Editing a nanobody against an SprT-like protein

The target is an SprT-like domain-containing protein from Acidobacteriota: MTKAALKHHRQRVRRALEYVKKRLKLDHEFVVVAGEPKEQFGLLDIQRSDRGTEDKKTWIVTFDADLVAGETMQALRRHAFHEMLHALTWPLFDETEAAIRRIPDSRVRQEVLSRALDARENIVYDLERKVGPLAFPHLPWNEP

The starting nanobody, numbered sequentially along its chain: EVQLVESGGGLVQAGGSLRLSCVASGITIETYEMAWYRQPPGNERDWVATIFGGETDYADSVKGRFTVSRDNAKNTLYLQMNSLEPEDTATYYCWDGDNNIWGQGTLVTVSS

All structures and binding effects described here are computed, and none have been measured.

Round 1. F52Y+W95Y is predicted to be deleterious. In the starting binder, Phe52 of CDR2 rests against the target's Arg15, and Trp95 of CDR3 lies against its His8 and Arg12. Both positions stay aromatic, yet the variant has no reliable modelled placement. Shrinking the broad tryptophan ring may cost useful surface, but the two edits cannot be separated here.

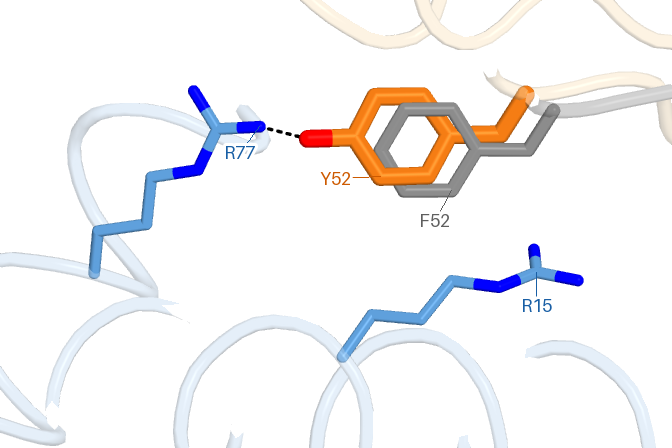
F52Y near the target's Arg15 and Arg77, with the old side chain gray, the new one orange and target residues blue. Throughout, dashed lines are the polar contacts of just the one model drawn; the text counts only contacts that most of the models share.

Round 2. D98N comes out ahead in the prediction and becomes the current lead. Asp98 in CDR3 hydrogen-bonds to the target's Gln74, whereas its uncharged counterpart Asn98 only grazes Thr72, Met73 and Gln74. The binder's Asn100 also loses its hydrogen bond to the backbone of target Gly70. The gain belongs to this one edit, though the contacts do not explain it.

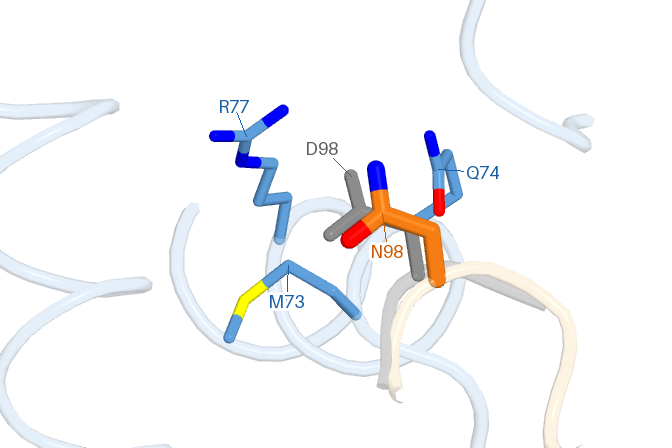
D98N beside the target's Met73, Gln74 and Arg77.

Round 3. With T50R, predicted affinity falls sharply. Thr50 in CDR2 hydrogen-bonds to His8 on a target helix, and with arginine there the complex no longer takes a clear shape. A long, positive side chain is probably a poor fit for this spot, both for its size and because the same helix carries Arg12 and Arg15.

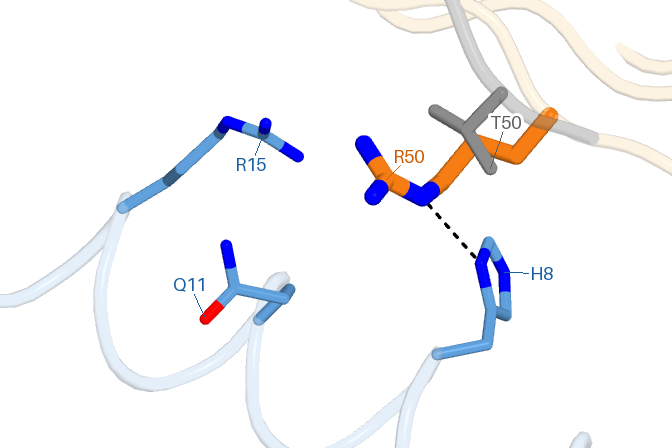
T50R with the target's His8, Gln11 and Arg15.

Round 4. Y58L is predicted to be neutral, so the lead keeps its tyrosine. This CDR2 residue hydrogen-bonds to the target's Lys7 through its own backbone, while Leu58 makes no lasting contact. Neither that bond nor the ring seems to contribute much.

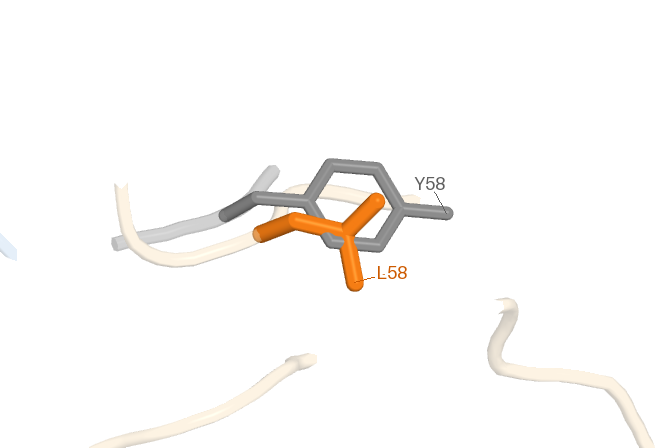
Y58L, with no target residue close enough to draw.

Round 5. G97D+N100G lands far behind in the prediction. In the lead's CDR3, Gly97 forms a backbone-to-backbone hydrogen bond with the target's Met73, and Asn100 brushes its Ala69, Gly70 and Thr72. The variant's position on the target is uncertain. Removing one glycine and adding another could change the shapes the loop prefers, but either edit might be responsible.

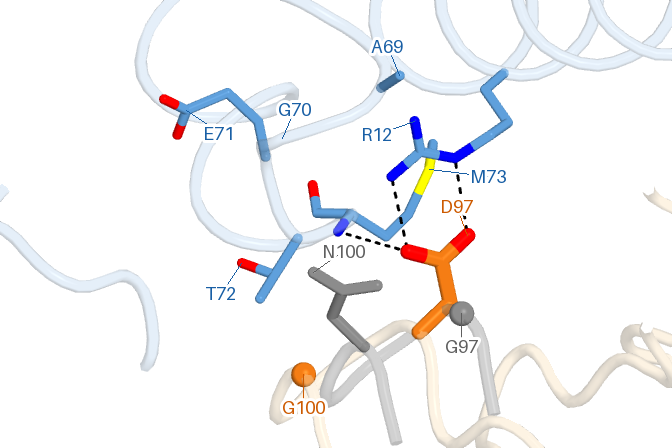
G97D and N100G with the target's Arg12 and the stretch from Ala69 to Met73.

Round 6. F52M+Y58F+G97Y+N98V is predicted to be strongly deleterious. The binder gives up the Phe52 ring that lies against target Arg15 and Met73, and gains a bulky ring at position 97, where the backbones meet. The lightly engaged Asn98 turns hydrophobic, and Tyr58 loses its hydroxyl. No dependable complex emerges, and the cause cannot be narrowed to one edit.

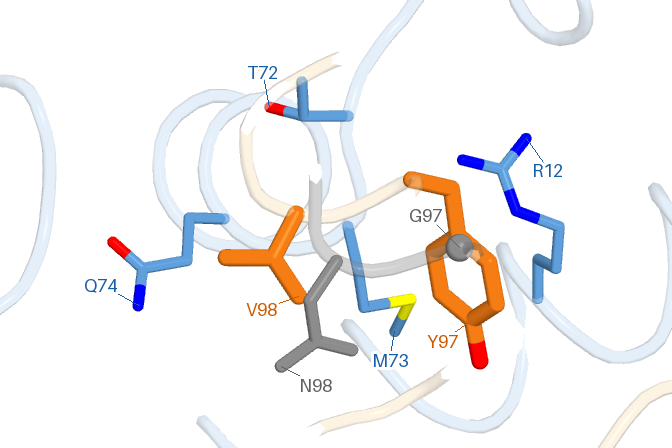
G97Y and N98V near the target's Arg12, Thr72, Met73 and Gln74.

Round 7. Predicted affinity drops steeply with E33L+N99Y. Glu33 in CDR1 forms salt bridges with the target's Arg12 and Arg15 and a hydrogen bond with His8, none of which a leucine side chain can supply. Asn99 in CDR3 merely skims target Thr72. The variant finds no clear seat, and the lost charge is the likelier cause, although it is not tested alone.

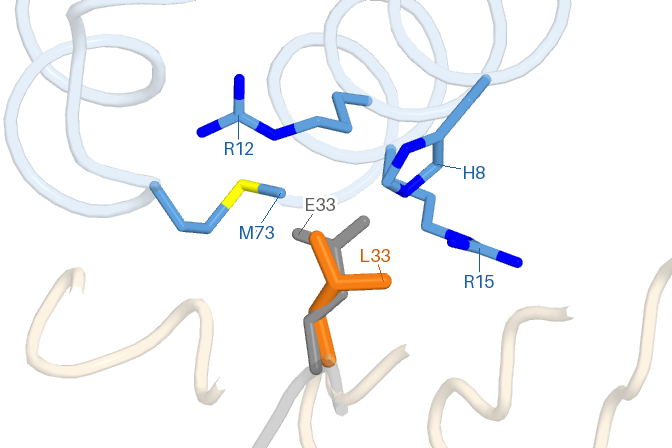
E33L, with the variant laid onto the earlier design's pose, near the target's His8, Arg12, Arg15 and Met73.

Round 8. T50H also comes out far behind in the prediction. Histidine can form hydrogen bonds, but no trustworthy arrangement replaces the one in which Thr50 bonds to the target's His8. Because histidine is usually uncharged, this result and round 3 together suggest that the binder has little room at position 50.

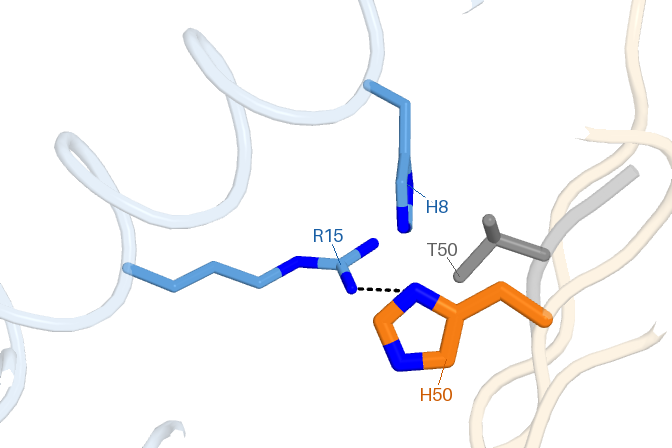
T50H beside the target's His8 and Arg15.

Round 9. For D57G+N98L, the predicted loss is large. Asp57 in CDR2 sits against the target's Gln11 and hydrogen-bonds to it, and glycine removes that side chain altogether. Leu98 brings a hydrophobic group to where Asn98 lightly meets target Thr72, Met73 and Gln74. Either could matter, and the modelled complex is too uncertain to show which.

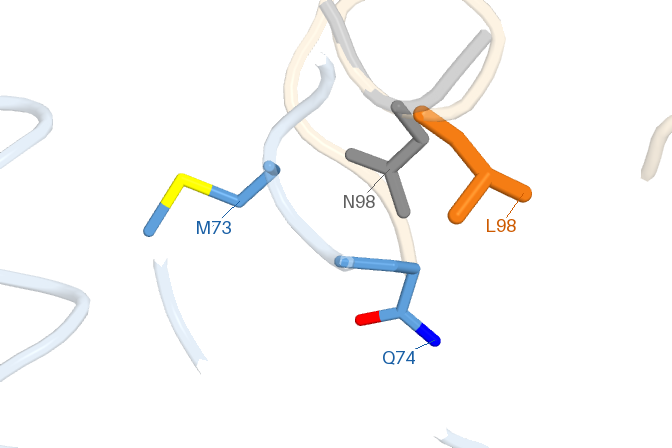
N98L next to the target's Met73 and Gln74.

Round 10. F52I+G97D+N99Q+N100R is predicted to be deleterious, despite some new contacts. The binder's Asp97 forms a salt bridge with target Arg12, lies against Thr72 and Met73, and hydrogen-bonds to the Met73 backbone. Arg100 bonds to the backbone of target Ala69, while Gln99 makes no stable contact. However, Ile52 meets Gln74 in place of Arg15 and Met73. The binder's Glu44, Trp47 and Asp57 also lose their links to target Thr2, Lys7 and Gln11, respectively. These losses along the target's N-terminal end may outweigh the gains.

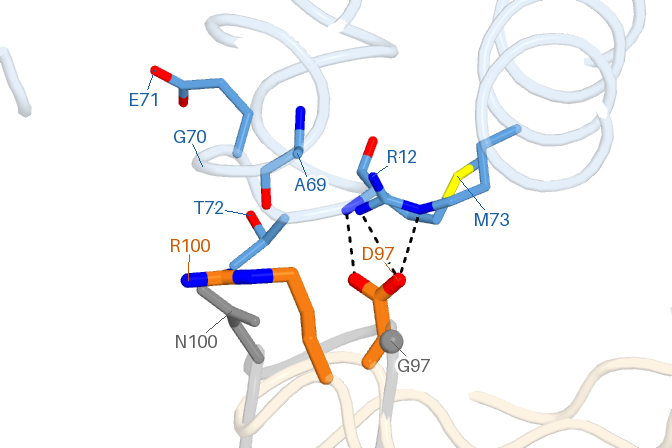
G97D and N100R with the target's Arg12 and residues Ala69 to Met73.

Round 11. T50S+F52A+G97D+N99T is predicted to be beneficial, and all these edits pass into the new lead. Asp97 keeps the backbone pairing with target Met73, adds another hydrogen bond to that backbone, and forms a salt bridge with Arg12, which the binder's Glu33 now releases. Ala52 still touches target Arg15, Ser50 only brushes His8, and Thr99 stays loosely beside Thr72. The binder's Asn100 regains its bond to Gly70, while Asp57 sits less closely against Gln11. An acid beside Arg12 makes chemical sense, but G97D also appears in rounds 5 and 10, so the accompanying edits evidently matter.

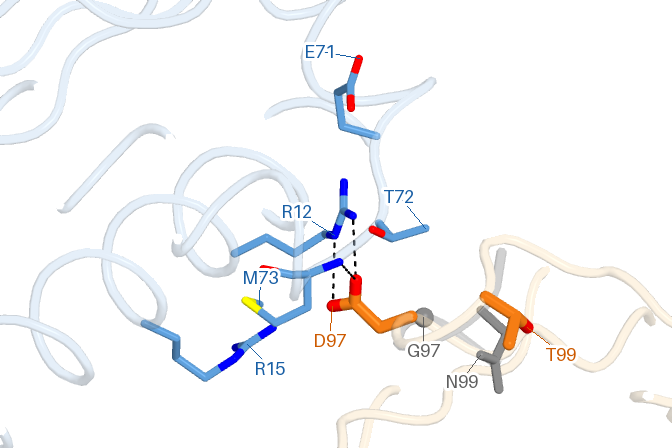
G97D and N99T with the target's Arg12, Arg15, Glu71, Thr72 and Met73.

Round 12. Predicted affinity rises with T56I+Y58F, which becomes the current lead. Both CDR2 edits make the side chain more hydrophobic, yet position 56 has no persistent target contact before or after, and position 58 just grazes Lys7 either way. Elsewhere, the binder's Glu33 trades its hydrogen bond with His8 for a salt bridge with target Arg77. The effect may be indirect, perhaps through the way CDR2 sits.

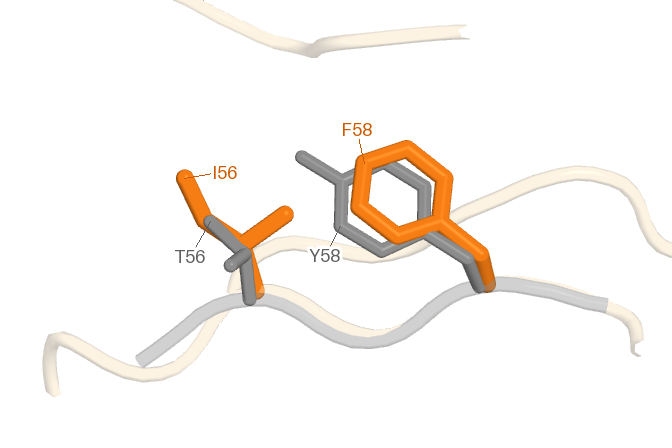
T56I and Y58F, with no target residue near enough to be shown.

Round 13. E33L+S50G+W95Q+D97W falls far behind in the prediction, with no well-defined complex. The binder loses the Glu33 salt bridge to target Arg77 and the Asp97 salt bridges to Arg12 and Arg15. It also loses the Trp95 ring that covers His8 and Arg12, along with the small Ser50 side chain. Stripping these acids from an arginine-rich site is a plausible cause, though no edit is isolated.

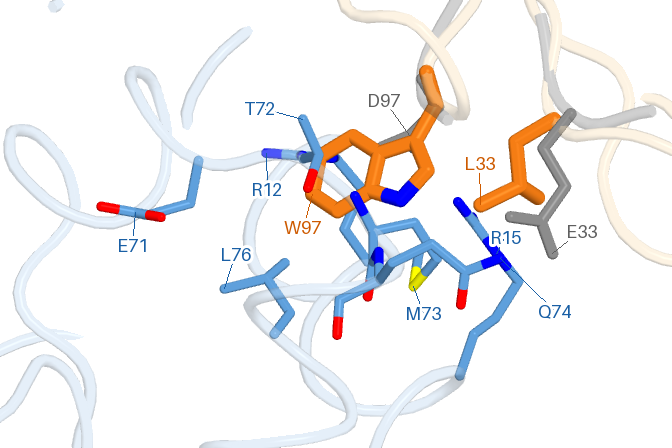
D97W and E33L, with the variant laid onto the earlier design's pose, near target residues including Arg12, Arg15 and Met73.

Round 14. E33Q+S50T+D57E+T99V is predicted to be highly deleterious, conservative as each edit looks. Gln33 lacks the charge that pairs Glu33 with target Arg77, and Glu57 lengthens the side chain that hydrogen-bonds to Gln11. Thr50 restores the starting residue, and Val99 removes a hydroxyl near target Thr72. No convincing placement is found. As in rounds 7 and 13, the acid at position 33 is a suspect, but other edits accompany its loss.

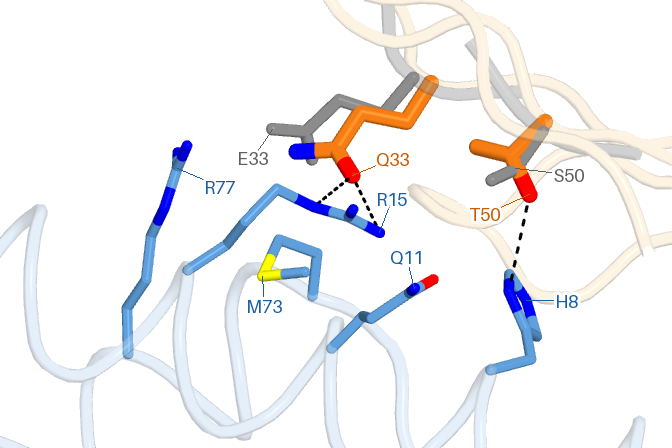
E33Q and S50T with the target's His8, Gln11, Arg15, Met73 and Arg77.

Round 15. A52Y+D97E comes out ahead in the prediction and takes over as the lead. Tyr52 lies against target Arg15, as alanine did, but offers a ring that can stack with arginine. Glu97 retains the salt bridges to Arg12 and Arg15 and the backbone pairing with Met73. It gives up the additional Met73 contacts and gains a hydrogen bond to His8, plausibly through its longer reach. The binder's Trp95 now also meets target His9 and Glu44 bonds to the Met1 backbone, while Trp47 leaves Lys7. The credit is shared between the edits.

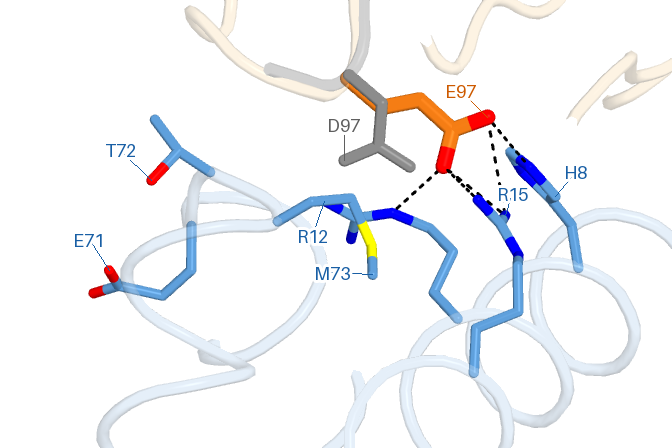
D97E among the target's His8, Arg12, Arg15, Glu71, Thr72 and Met73.

Round 16. Y52V alone sends predicted affinity sharply down. Val52 contacts the target's Gln74 in place of Arg15, as isoleucine did in round 10. The binder's Glu44 loosens against Met1, Trp95 leaves His9, and Asn100 loses its bond to Gly70. Since alanine keeps the Arg15 contact in round 11, small size is not the whole explanation. A side chain that branches close to the backbone may shift how the binder sits.

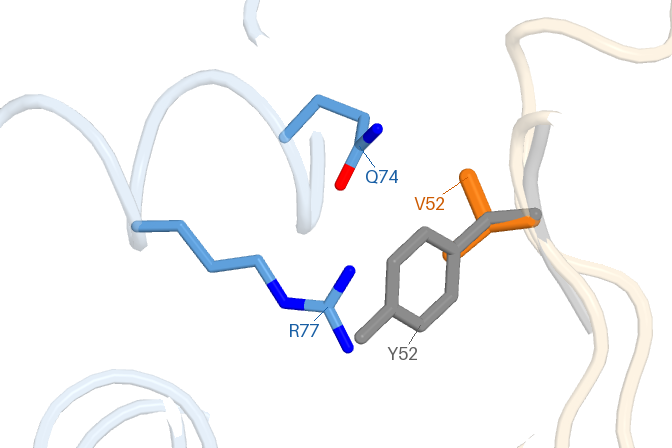
Y52V, with the old binder laid onto the new pose, near the target's Gln74 and Arg77.

Round 17. The prediction puts S50I+Y52Q far behind and gives it no settled position on the target. Isoleucine adds bulk where Ser50 lightly meets target His8, and glutamine removes the ring from Arg15. Crowding at position 50 would agree with rounds 3 and 8, though losing the tyrosine may also contribute.

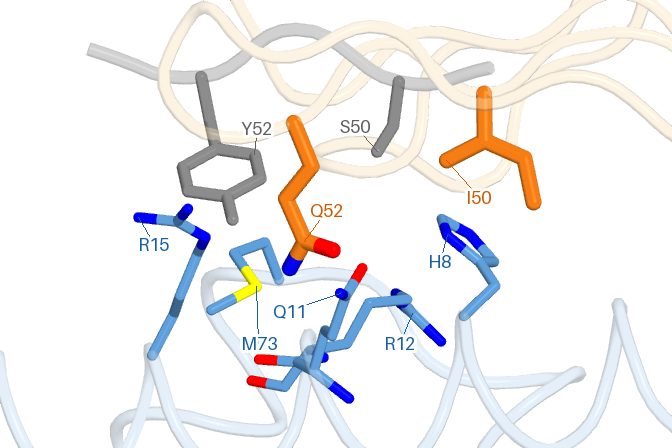
S50I and Y52Q with the target's His8, Gln11, Arg12, Arg15 and Met73.

Round 18. S50G+N98F is predicted to be strongly deleterious. Ser50 makes only light contact with target His8, as Asn98 does with Thr72, Met73, Gln74 and Arg77, yet replacing them leaves the complex poorly defined. Glycine may loosen CDR2, or phenylalanine may be too bulky and hydrophobic for this largely polar patch.

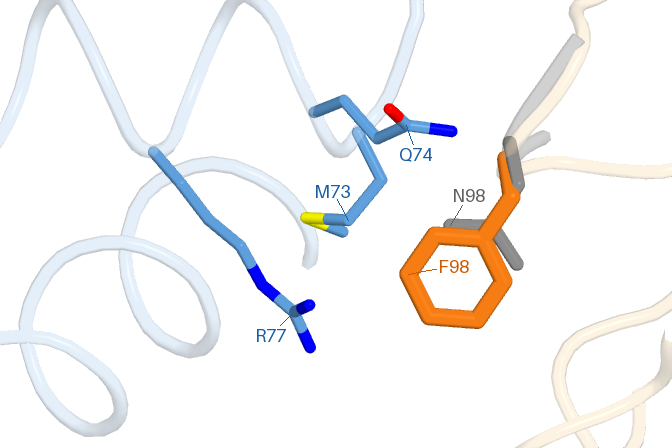
N98F beside the target's Met73, Gln74 and Arg77.

The best design overall is the lead from round 15, which carries T50S+F52Y+T56I+Y58F+G97E+D98N+N99T. It comes out far ahead of the start in the prediction, and its interface is modelled with confidence.

The final sequence: EVQLVESGGGLVQAGGSLRLSCVASGITIETYEMAWYRQPPGNERDWVASIYGGEIDFADSVKGRFTVSRDNAKNTLYLQMNSLEPEDTATYYCWDENTNIWGQGTLVTVSS

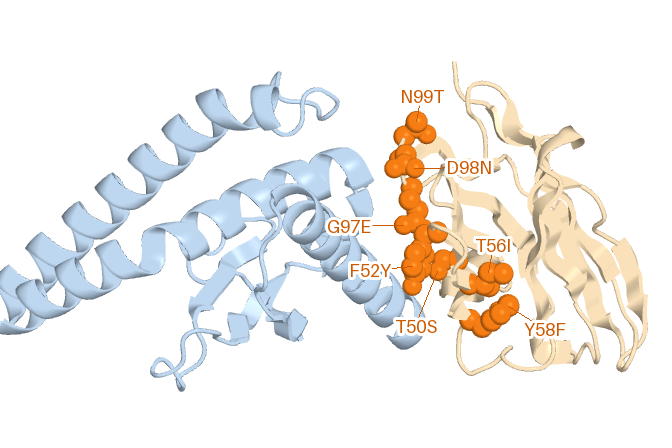
The whole final complex, with the target pale blue, the binder pale orange and the side chains that differ from the start as orange spheres.

What does this target want from a binder? The predictions favor acids facing its arginines, with aromatic rings alongside. The binder's Glu97 pairs with target Arg12 and Arg15 and hydrogen-bonds to His8, while its Glu33 pairs with Arg15 and Arg77. Trp95 covers target His8, His9 and Arg12, and Tyr52 rests on Arg15. CDR3 also holds the target's backbone, at Met73 through residue 97 and at Gly70 through Asn100.

The unedited framework completes the modelled interface. Its Tyr37 and Trp47 lie against target His8, Glu44 and Asp46 hydrogen-bond to the Met1 and Thr2 end of the chain, and Asp60 pairs with Lys7.

The predictions also favor a small serine or threonine at binder position 50 and asparagine over aspartate at 98, while position 58 is more forgiving. The clearest things to avoid are arginine or histidine at 50 and valine at 52. Removing the acid at 33, replacing Trp95, or putting an aromatic at 97 or a hydrophobic residue at 98 is also disfavored, with less certainty, because those edits only ever appear alongside others.